# Reading a nanobody interface with a YCII-related protein

The starting design is a nanobody whose CDR2 and CDR3 loops rest against a helix of a YCII-related domain-containing protein. All structures here are modeled, so read every effect on binding as computed rather than measured.

Target sequence: MATFLVGLRRSGPEWDPSRPMEEQSDWSAHASFMDELVDAGFVVLGGPLADEHRVVHVVEAQSEEAVRATYARDPWSESHLLVDTIHPWTIRLDGRRRA

Starting design: EVQLQASGGGLVQAGGSLRLSCAASGRTSSIKSMAWFRQAPGKEREFVTAIFSAAGYTSYTDSVKGRFTISRDNAKNTVYLEMNSLKPEDTAVYYCATSDGSKRINVNDEGDYDYWGQGTQVTVSS

Predicted starting complex, target first:
Amino acid sequence: MATFLVGLRRSGPEWDPSRPMEEQSDWSAHASFMDELVDAGFVVLGGPLADEHRVVHVVEAQSEEAVRATYARDPWSESHLLVDTIHPWTIRLDGRRRA
Amino acid sequence: EVQLQASGGGLVQAGGSLRLSCAASGRTSSIKSMAWFRQAPGKEREFVTAIFSAAGYTSYTDSVKGRFTISRDNAKNTVYLEMNSLKPEDTAVYYCATSDGSKRINVNDEGDYDYWGQGTQVTVSS
């Protein structure tokens, strides 16, 4: 298992920039998909940057190939959400575990 | 409201293979995830593997990766565990469990699963 920093963009032929995320087509299927990835321990952290266009996920997976294969199964893959970058990554500082 | 029946256990020599089944009945349309846990003599029950409905995602504990494969037959509401290259340390009672997705779960936490089967014994001789 390794940790990856994944950059994504809310973009694609089905993405409607005039509508909020929860009103996009296939939202319910996408949300279920993402919730299961969190429950499975694949997505550790995730969320949009302040521009609401770029998204960052911290992911635990066997390889970059496994990360790409997993996101390819997203109902939003290529239509609403594009994978830009996948970087192997080492967590050296983790302030959220202080409590 | 969901009933699980695990089967397929038995005695096998090291290096051998077994296939476990977990058949679900009742309100099976609500099942979001199905998992296998195992408990060896004198040890706590531990996570082995899980499969998720929407994502089709599979998760495995490190000690079984490459040897065990989880799969699902939606038409039969049955999950299978193909166990290959078995080792004596795989000896345990294997339990299947489900979560209906009414809450978020941690896949490794047995307390997050709502329904449990009775288990099936797997014994691997050296």
């Amino acid at each position: 298992m390794a940790t990856f920093l994944v950059g994504l963009r809310r973009s694609g032929p089905e993405w409607d920039p005039s509508r909020p995320m929860e009103e996009q087509s296939d939202w319910s299927a996408h949300a279920s998909f993402m919730d299961e990835l969190v429950d499975a321990g694949f997505v550790v952290l995730g969320g949009p940057l302040a521009d609401e266009h770029r998204v960052v996920h911290v992911v635990e997976a066997q390889s970059e190939e496994a990360v790409r294969a997993t996101y390819a199964r997203d109902p939003w893959s290529e239509s609403h959400l594009l994978v830009d970058t996948i970087h192997p990554w080492t967590i050296r500082l983790d302030g959220r575990r202080r409590a | 409201e969901v009933q699980l029946q695990a089967s397929g256990g038995g005695l096998v020599q090291a290096g051998g293979s077994l296939r476990l089944s977990c058949a679900a009945s009742g309100r099976t349309s609500s099942i979001k995830s199905m998992a296998w846990f195992r408990q060896a003599p004198g040890k706590e029950r531990e996570f082995v593997t899980a499969i998720f409905s929407a994502a089709g995602y599979t998760s495995y504990t490190d000690s079984v990766k490459g040897r065990f494969t989880i799969s699902r037959d939606n038409a039969k509401n049955t999950v299978y565990l193909e166990m290959n290259s078995l080792k004596p340390e795989d000896t345990a009672v294997y339990y299947c469990a489900t979560s209906d997705g009414s809450k978020r779960i941690n896949v490794n936490d047995e307390g997050d699963y709502d329904y449990w089967g009775q288990g099936t014994q797997v014994t691997v001789s050296s």

Numbering runs sequentially along each chain, not by an antibody scheme. In CDR2, F52 lies against target E36, D39 and A40, A55 touches target F33, and Y57 covers target L37, A40, F42 and T70. In CDR3, R104 forms salt bridges with target D35 and D39, while I105 and V107 hydrogen-bond to D39 through their backbones.

Every change is made on the binder, starting from the working design, meaning the best so far.

## The CDR3 and CDR2 contacts

Problem 1. Is predicted binding gained or reduced with R104G and N106Y?

Solution. Greatly reduced, and the starting design stays. R104 pairs with target D35 and D39, whereas N106 only grazes D39. Glycine cannot supply that positive charge, a plausible cause, but the variant has no reliable pose to inspect.

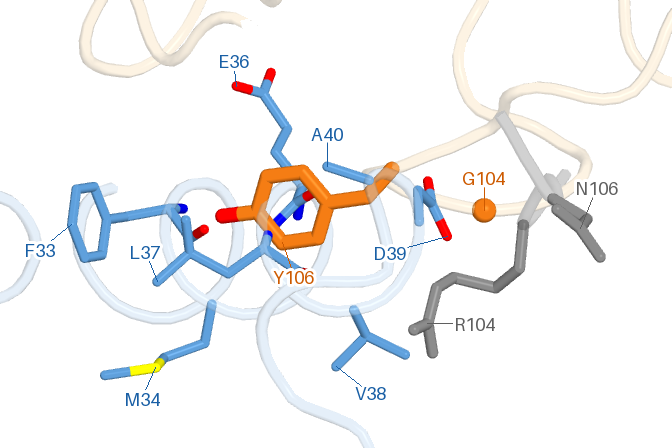
R104G and N106Y overlaid on the earlier pose near target E36 and D39, with old side chains gray, new ones orange and target residues blue. In every panel, a dashed line is a polar contact in that particular model; the description keeps to bonds found in a majority of the models.

Problem 2. How does a design with A54Q and G56P fare in the prediction?

Solution. Far worse, so neither change is kept. A54 touches target S32 and bonds through its backbone to E36, and G56 skims target E36 and R73. The model cannot place the variant with confidence. Proline may distort this turn by forbidding backbone angles open to glycine.

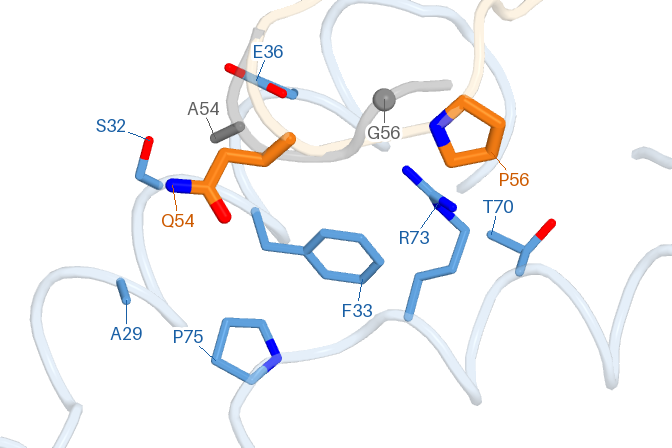
A54Q and G56P near target S32, E36 and R73.

Problem 3. Do A55W and Y57I make the modeled binder stickier?

Solution. Yes, much stickier, and this becomes the working design. Alanine's side chain touches only target F33. Tryptophan spreads over A29, F33, E36 and P75, adds a hydrogen bond to S32, and keeps the backbone bonds to E36 and R73. Its broad ring plausibly buries this largely nonpolar patch.

I57 covers less than tyrosine, resting on target E36 and L37. Binder S59 gains a bond to the backbone of target A40 and K65 reaches target M1, while A54 and R104 stop packing against target S32 and V38, respectively. The two changes share the credit.

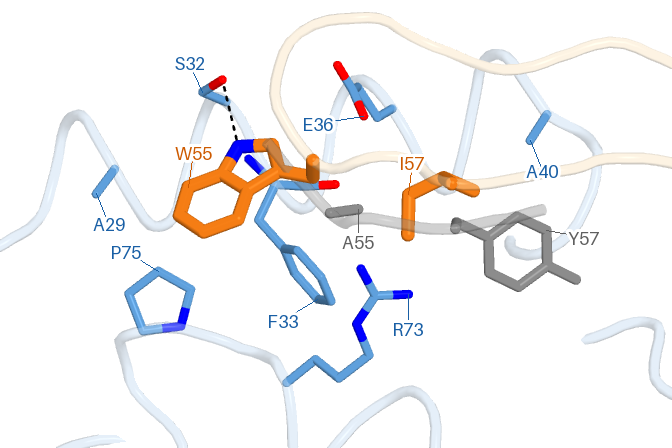
A55W and Y57I beside target A29, S32, F33, E36 and P75.

Problem 4. Is a design with S53K and V107A expected to bind worse?

Solution. No, better, and both changes carry forward. Position 53 only brushes target E36 with either residue. Position 107 gives up packing on target A40 and shows the backbone bond to D39 seen at the start. Lysine may suit the acidic surface, but the contacts leave the gain unexplained.

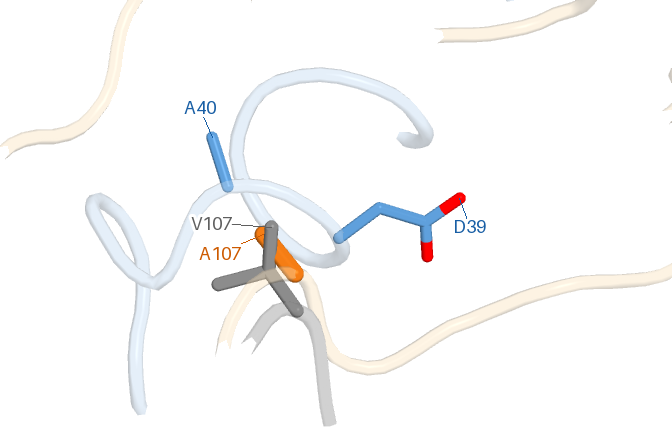
V107A beside target D39 and A40.

## CDR1 and the loop margins

Problem 5. Is computed binding gained or reduced with S33A, S99V, D100V and N106R?

Solution. Gained, and all four join the working design. Binder positions 33, 99 and 100 have no lasting target contact before or after, and 106 still only grazes target D39. A more positive charge or better-supported loops might help, though no contact shows why.

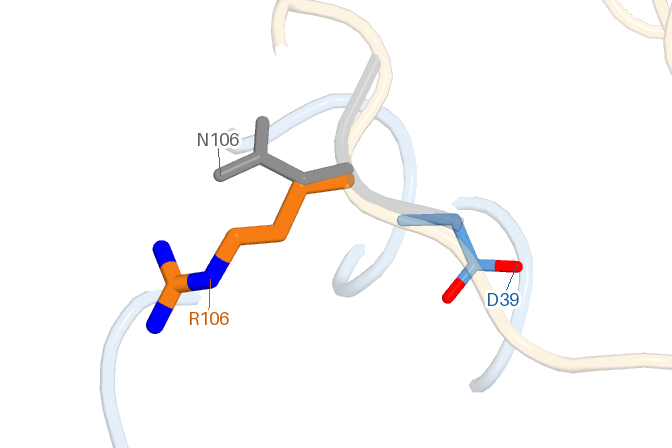
N106R near target D39.

Problem 6. How do A54S and S102D compare with the working design in the model?

Solution. About equally, and they are not adopted. Position 54 trades its backbone bond to target E36 for a light touch, and 102 stays clear of the target. That bond may be dispensable.

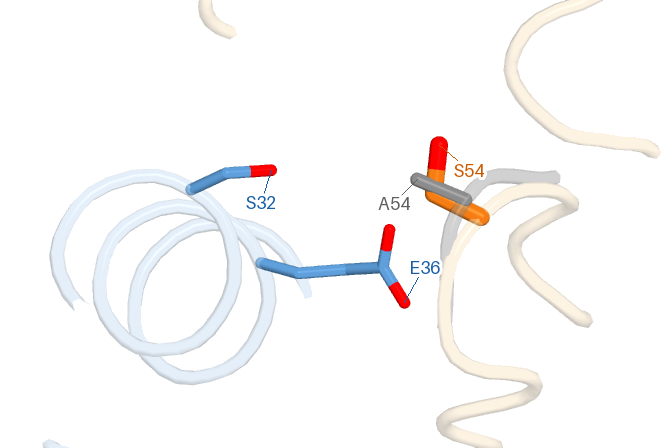
A54S near target S32 and E36.

## Around target D39 and A40

Problem 7. Are K32R, A54P, S59Y and R104N predicted to make the binder stickier?

Solution. No, far less sticky, so they are dropped. Binder position 32 forms a salt bridge with target D39 as either lysine or arginine, but neutral N104 loses the bridges to D35 and D39. Y59 exchanges serine's hold on target A40 for contact with M1. P54 loses its backbone bond to target E36, although I57 gains one. Several losses could contribute.

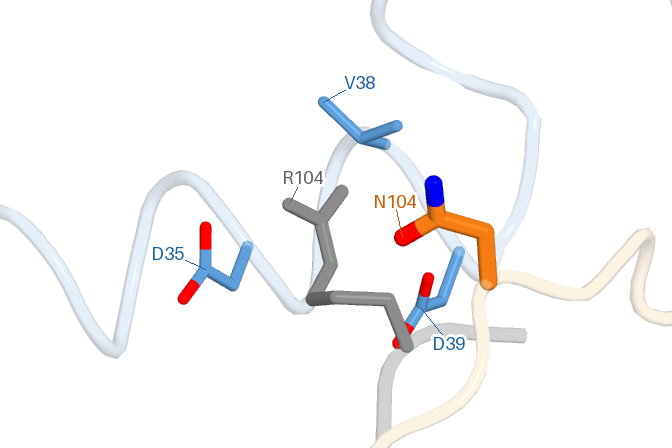
R104N beside target D35, V38 and D39.

Problem 8. Is a design with K32R, F52M, T58I and R104Y expected to bind worse?

Solution. Yes, worse, and the working design stands. R32 preserves its salt bridge. M52 keeps phenylalanine's contacts with target E36 and A40 but misses D39, and I58 loses a faint touch on A40. Y104 only skims target D39, suggesting that bulk cannot replace arginine's charge.

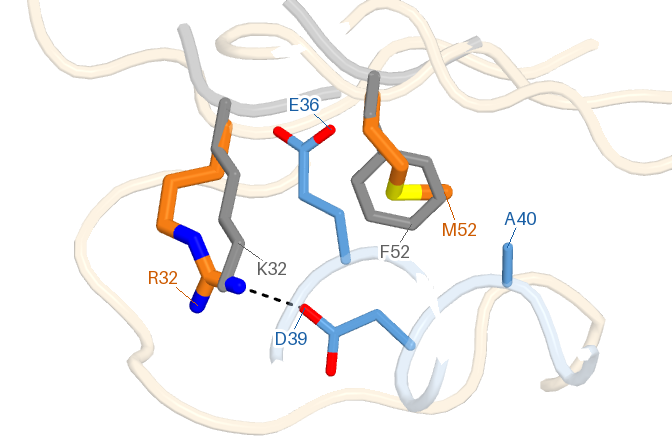
F52M and K32R beside target E36, D39 and A40.

Problem 9. Is modeled binding gained or reduced with I57V and I105G?

Solution. Reduced, so both are discarded. Valine meets target E36 and L37 just as isoleucine does. G105, however, loses both the packing and the backbone bond to target D39. That looks the likelier cause, perhaps because glycine loosens the loop.

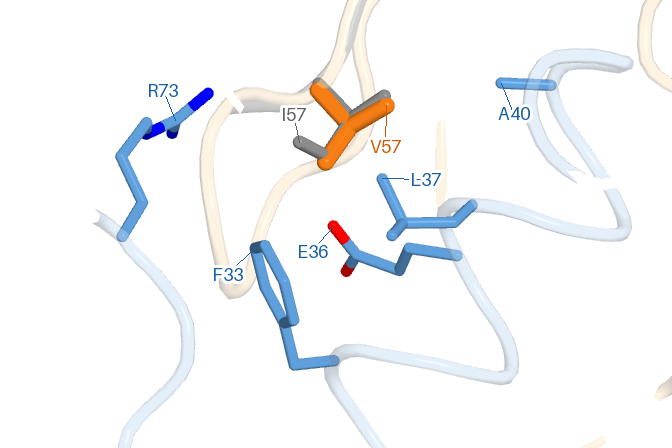
I57V beside target E36 and L37.

Problem 10. How are A54S and N108S predicted to fare against the working design?

Solution. About equally, and the working design stays. S54 again lets go of the backbone bond to target E36, while 108 makes no persistent contact with either residue. Position 54 seems to tolerate serine.

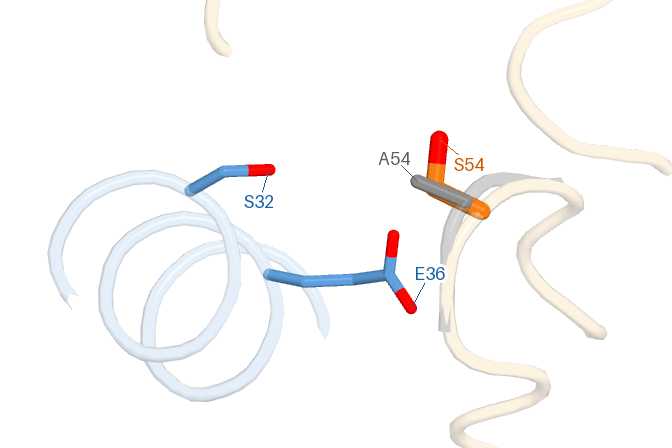
A54S beside target S32 and E36.

Problem 11. Do I57K and S59G make the binder stickier in the model?

Solution. No, much less sticky, and neither is kept. I57 lies on target E36 and L37, and S59 bonds to the backbone of A40. No dependable pose emerges for the variant. Lysine may put charge against nonpolar L37, while glycine removes serine's hydroxyl.

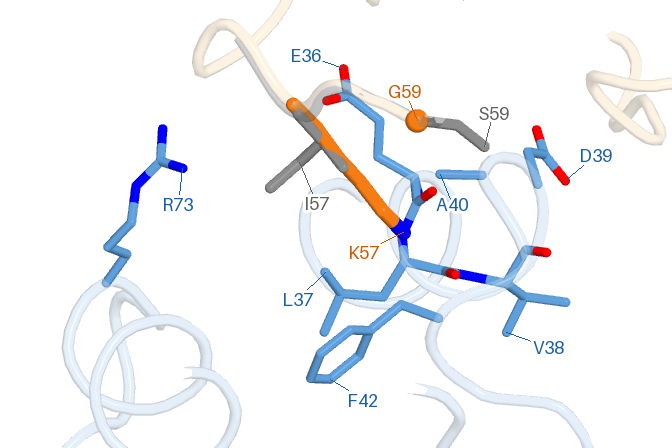
I57K and S59G overlaid on the earlier pose near target E36, L37 and A40.

Problem 12. Will R104S and I105L worsen predicted binding?

Solution. Yes, it is worse, and they are set aside. Serine is too short and uncharged to reproduce the salt bridges with target D35 and D39. Leucine still leans on D39 but lacks isoleucine's backbone bond. Both changes plausibly loosen CDR3's grip.

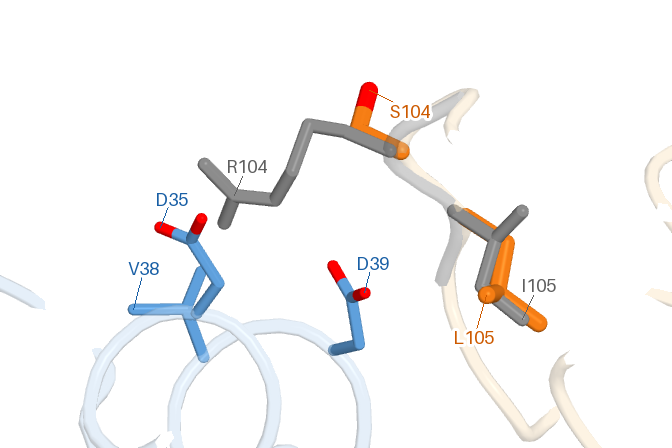
R104S and I105L beside target D35, V38 and D39.

## CDR2 along the target helix

Problem 13. Is computed binding gained or reduced with W55S and A107V?

Solution. Greatly reduced, so the working design stays. S55 keeps target F33 and the backbone bonds, and adds a hydrogen bond to E36, but abandons A29, S32 and P75. Binder A54 loses its bond to E36, and I57 its packing there. V107 regains target A40 while still bonding to D39. The lost ring surface probably outweighs these additions.

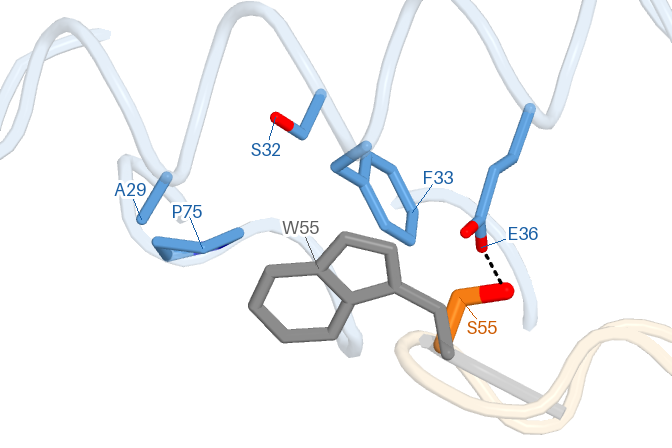
W55S among target A29, S32, F33, E36 and P75.

Problem 14. How does a design with W55M and R104N fare in the prediction?

Solution. Far worse, and it is dropped. Methionine covers much of tryptophan's patch, including target F33 and P75, but misses A29 and the hydrogen bond to S32. N104 again forfeits the salt bridges to target D35 and D39, so methionine's own cost is unclear.

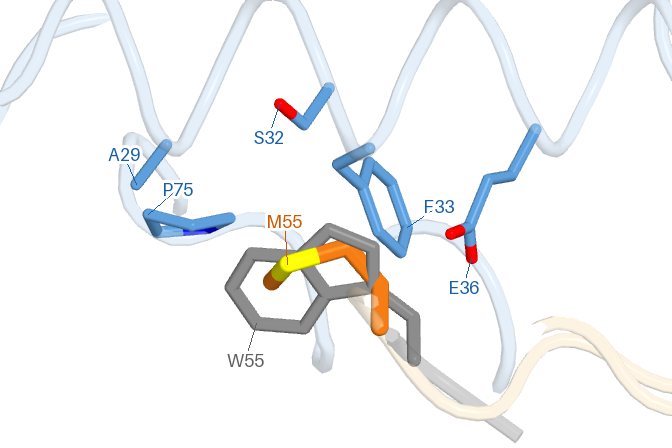
W55M among target A29, S32, F33, E36 and P75.

Problem 15. Are I57Y and I105Y expected to make the binder stickier?

Solution. No, far less sticky, and neither carries forward. The isoleucines rest on target E36 and L37 and on D39, respectively, while the variant's placement is uncertain. Tyrosine fits at 57 in the starting design, so the trouble may be Y105, or crowding between Y57 and W55.

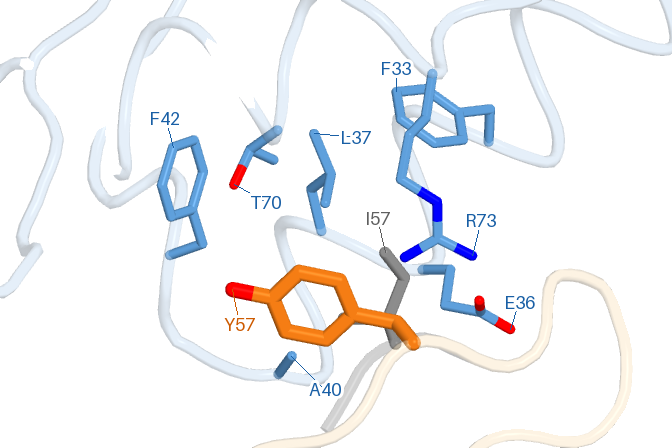
I57Y near target L37, A40, F42 and T70.

Problem 16. Is a design with F52K and I57V predicted to bind worse?

Solution. Yes, far worse, with no trustworthy pose, and it is discarded. F52 covers target E36, D39 and A40. Since V57 keeps isoleucine's contacts in design 9, suspicion falls on lysine. Even between acidic residues, this spot may need a nonpolar surface more than a positive charge.

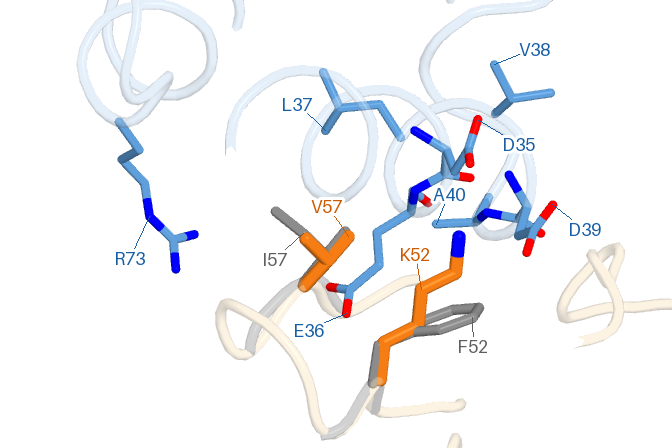
I57V and F52K overlaid on the earlier pose near target E36, L37, D39 and A40.

Problem 17. Is modeled binding gained or reduced with W55T and A107V?

Solution. Greatly reduced, and the working design stands. Threonine touches target F33 and hydrogen-bonds to E36 but leaves A29, S32 and P75. Binder 54 and 55 lose their backbone bonds to E36, and I57 loses its packing there. As with serine at 55, V107's renewed contact with target A40 does not appear to compensate.

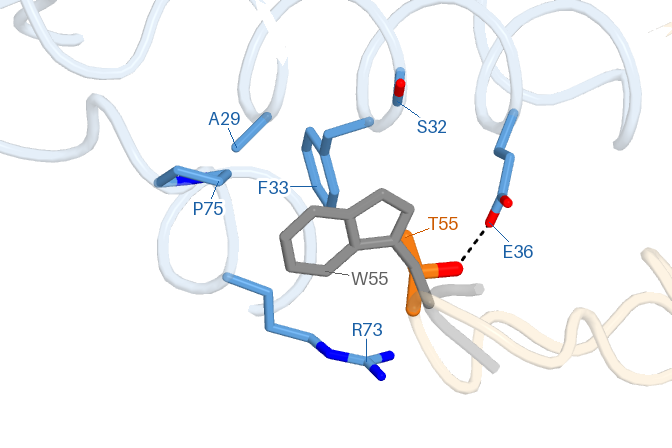
W55T among target A29, S32, F33, E36 and P75.

Problem 18. How do A33S and W55T compare with the working design in the model?

Solution. Far worse, so they are not kept. Binder position 33 stays off the target, T55 shows the same shrunken footprint, and A54 again loses its bond to target E36. Because this drop occurs without A107V, losing tryptophan is the likeliest shared cause.

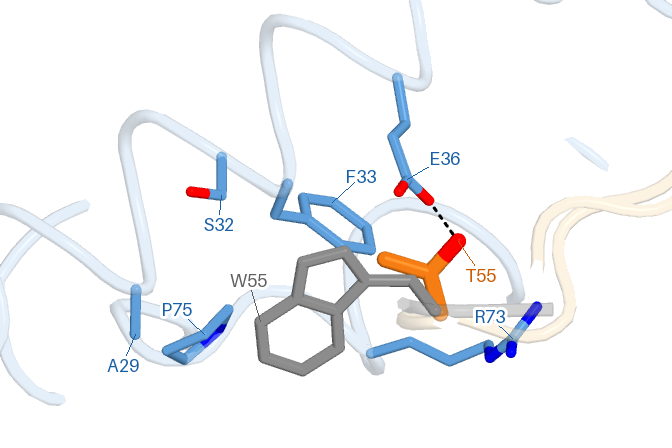
W55T near target S32, F33, E36, R73 and P75.

Problem 19. Do A54K and I57W make the binder stickier in the prediction?

Solution. No, less sticky, and the working design stays. K54 swaps the backbone bond to target E36 for packing and a hydrogen bond with S32. W57 extends beyond E36 and L37 to target A40, F42 and T70, and both it and G56 gain backbone bonds to E36. This wider footprint does not explain the decline.

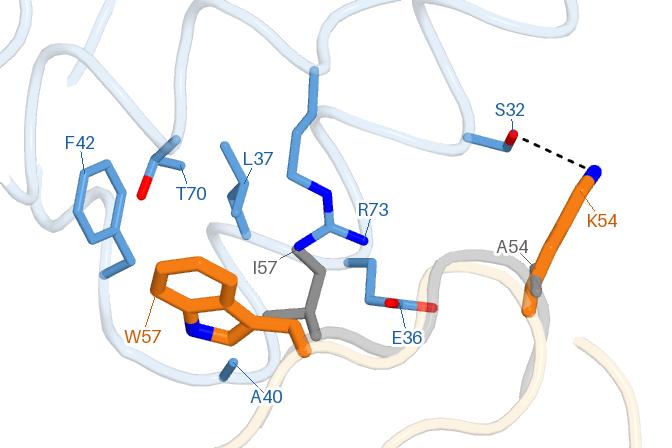
I57W and A54K near target S32, E36, L37, A40, F42 and T70.

## The whole interface

Design 5 is the best overall, with a confidently modeled interface and far better predicted binding than the start. It carries S33A, S53K, A55W, Y57I, S99V, D100V, N106R and V107A.

Final design: EVQLQASGGGLVQAGGSLRLSCAASGRTSSIKAMAWFRQAPGKEREFVTAIFKAWGITSYTDSVKGRFTISRDNAKNTVYLEMNSLKPEDTAVYYCATVVGSKRIRANDEGDYDYWGQGTQVTVSS

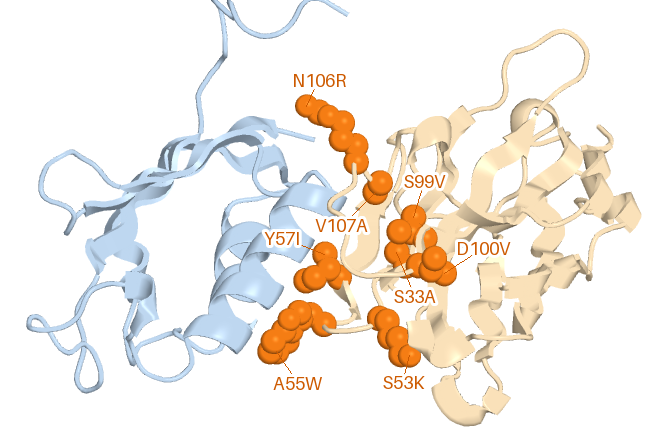
The final complex, with the target pale blue, the binder pale orange and side chains that differ from the start as orange spheres.

The predictions favor a binder that covers the target's nonpolar patches and answers its acidic ones. In CDR2, that means tryptophan at 55 over target A29, F33 and P75, phenylalanine at 52, a compact hydrophobic residue such as isoleucine at 57, and serine at 59 to bond with target A40. Around target D35 and D39, they favor arginine at 104, a positive residue at 32, and isoleucine at 105 and alanine at 107, both bonding through the backbone.

They disfavor small polar residues at 55 and uncharged ones at 104. Lysine at 52 or 57, proline in the CDR2 turn, and glycine or tyrosine at 105 also look risky, though each is tested only alongside other changes. A wider footprint alone is no guarantee of better predicted binding.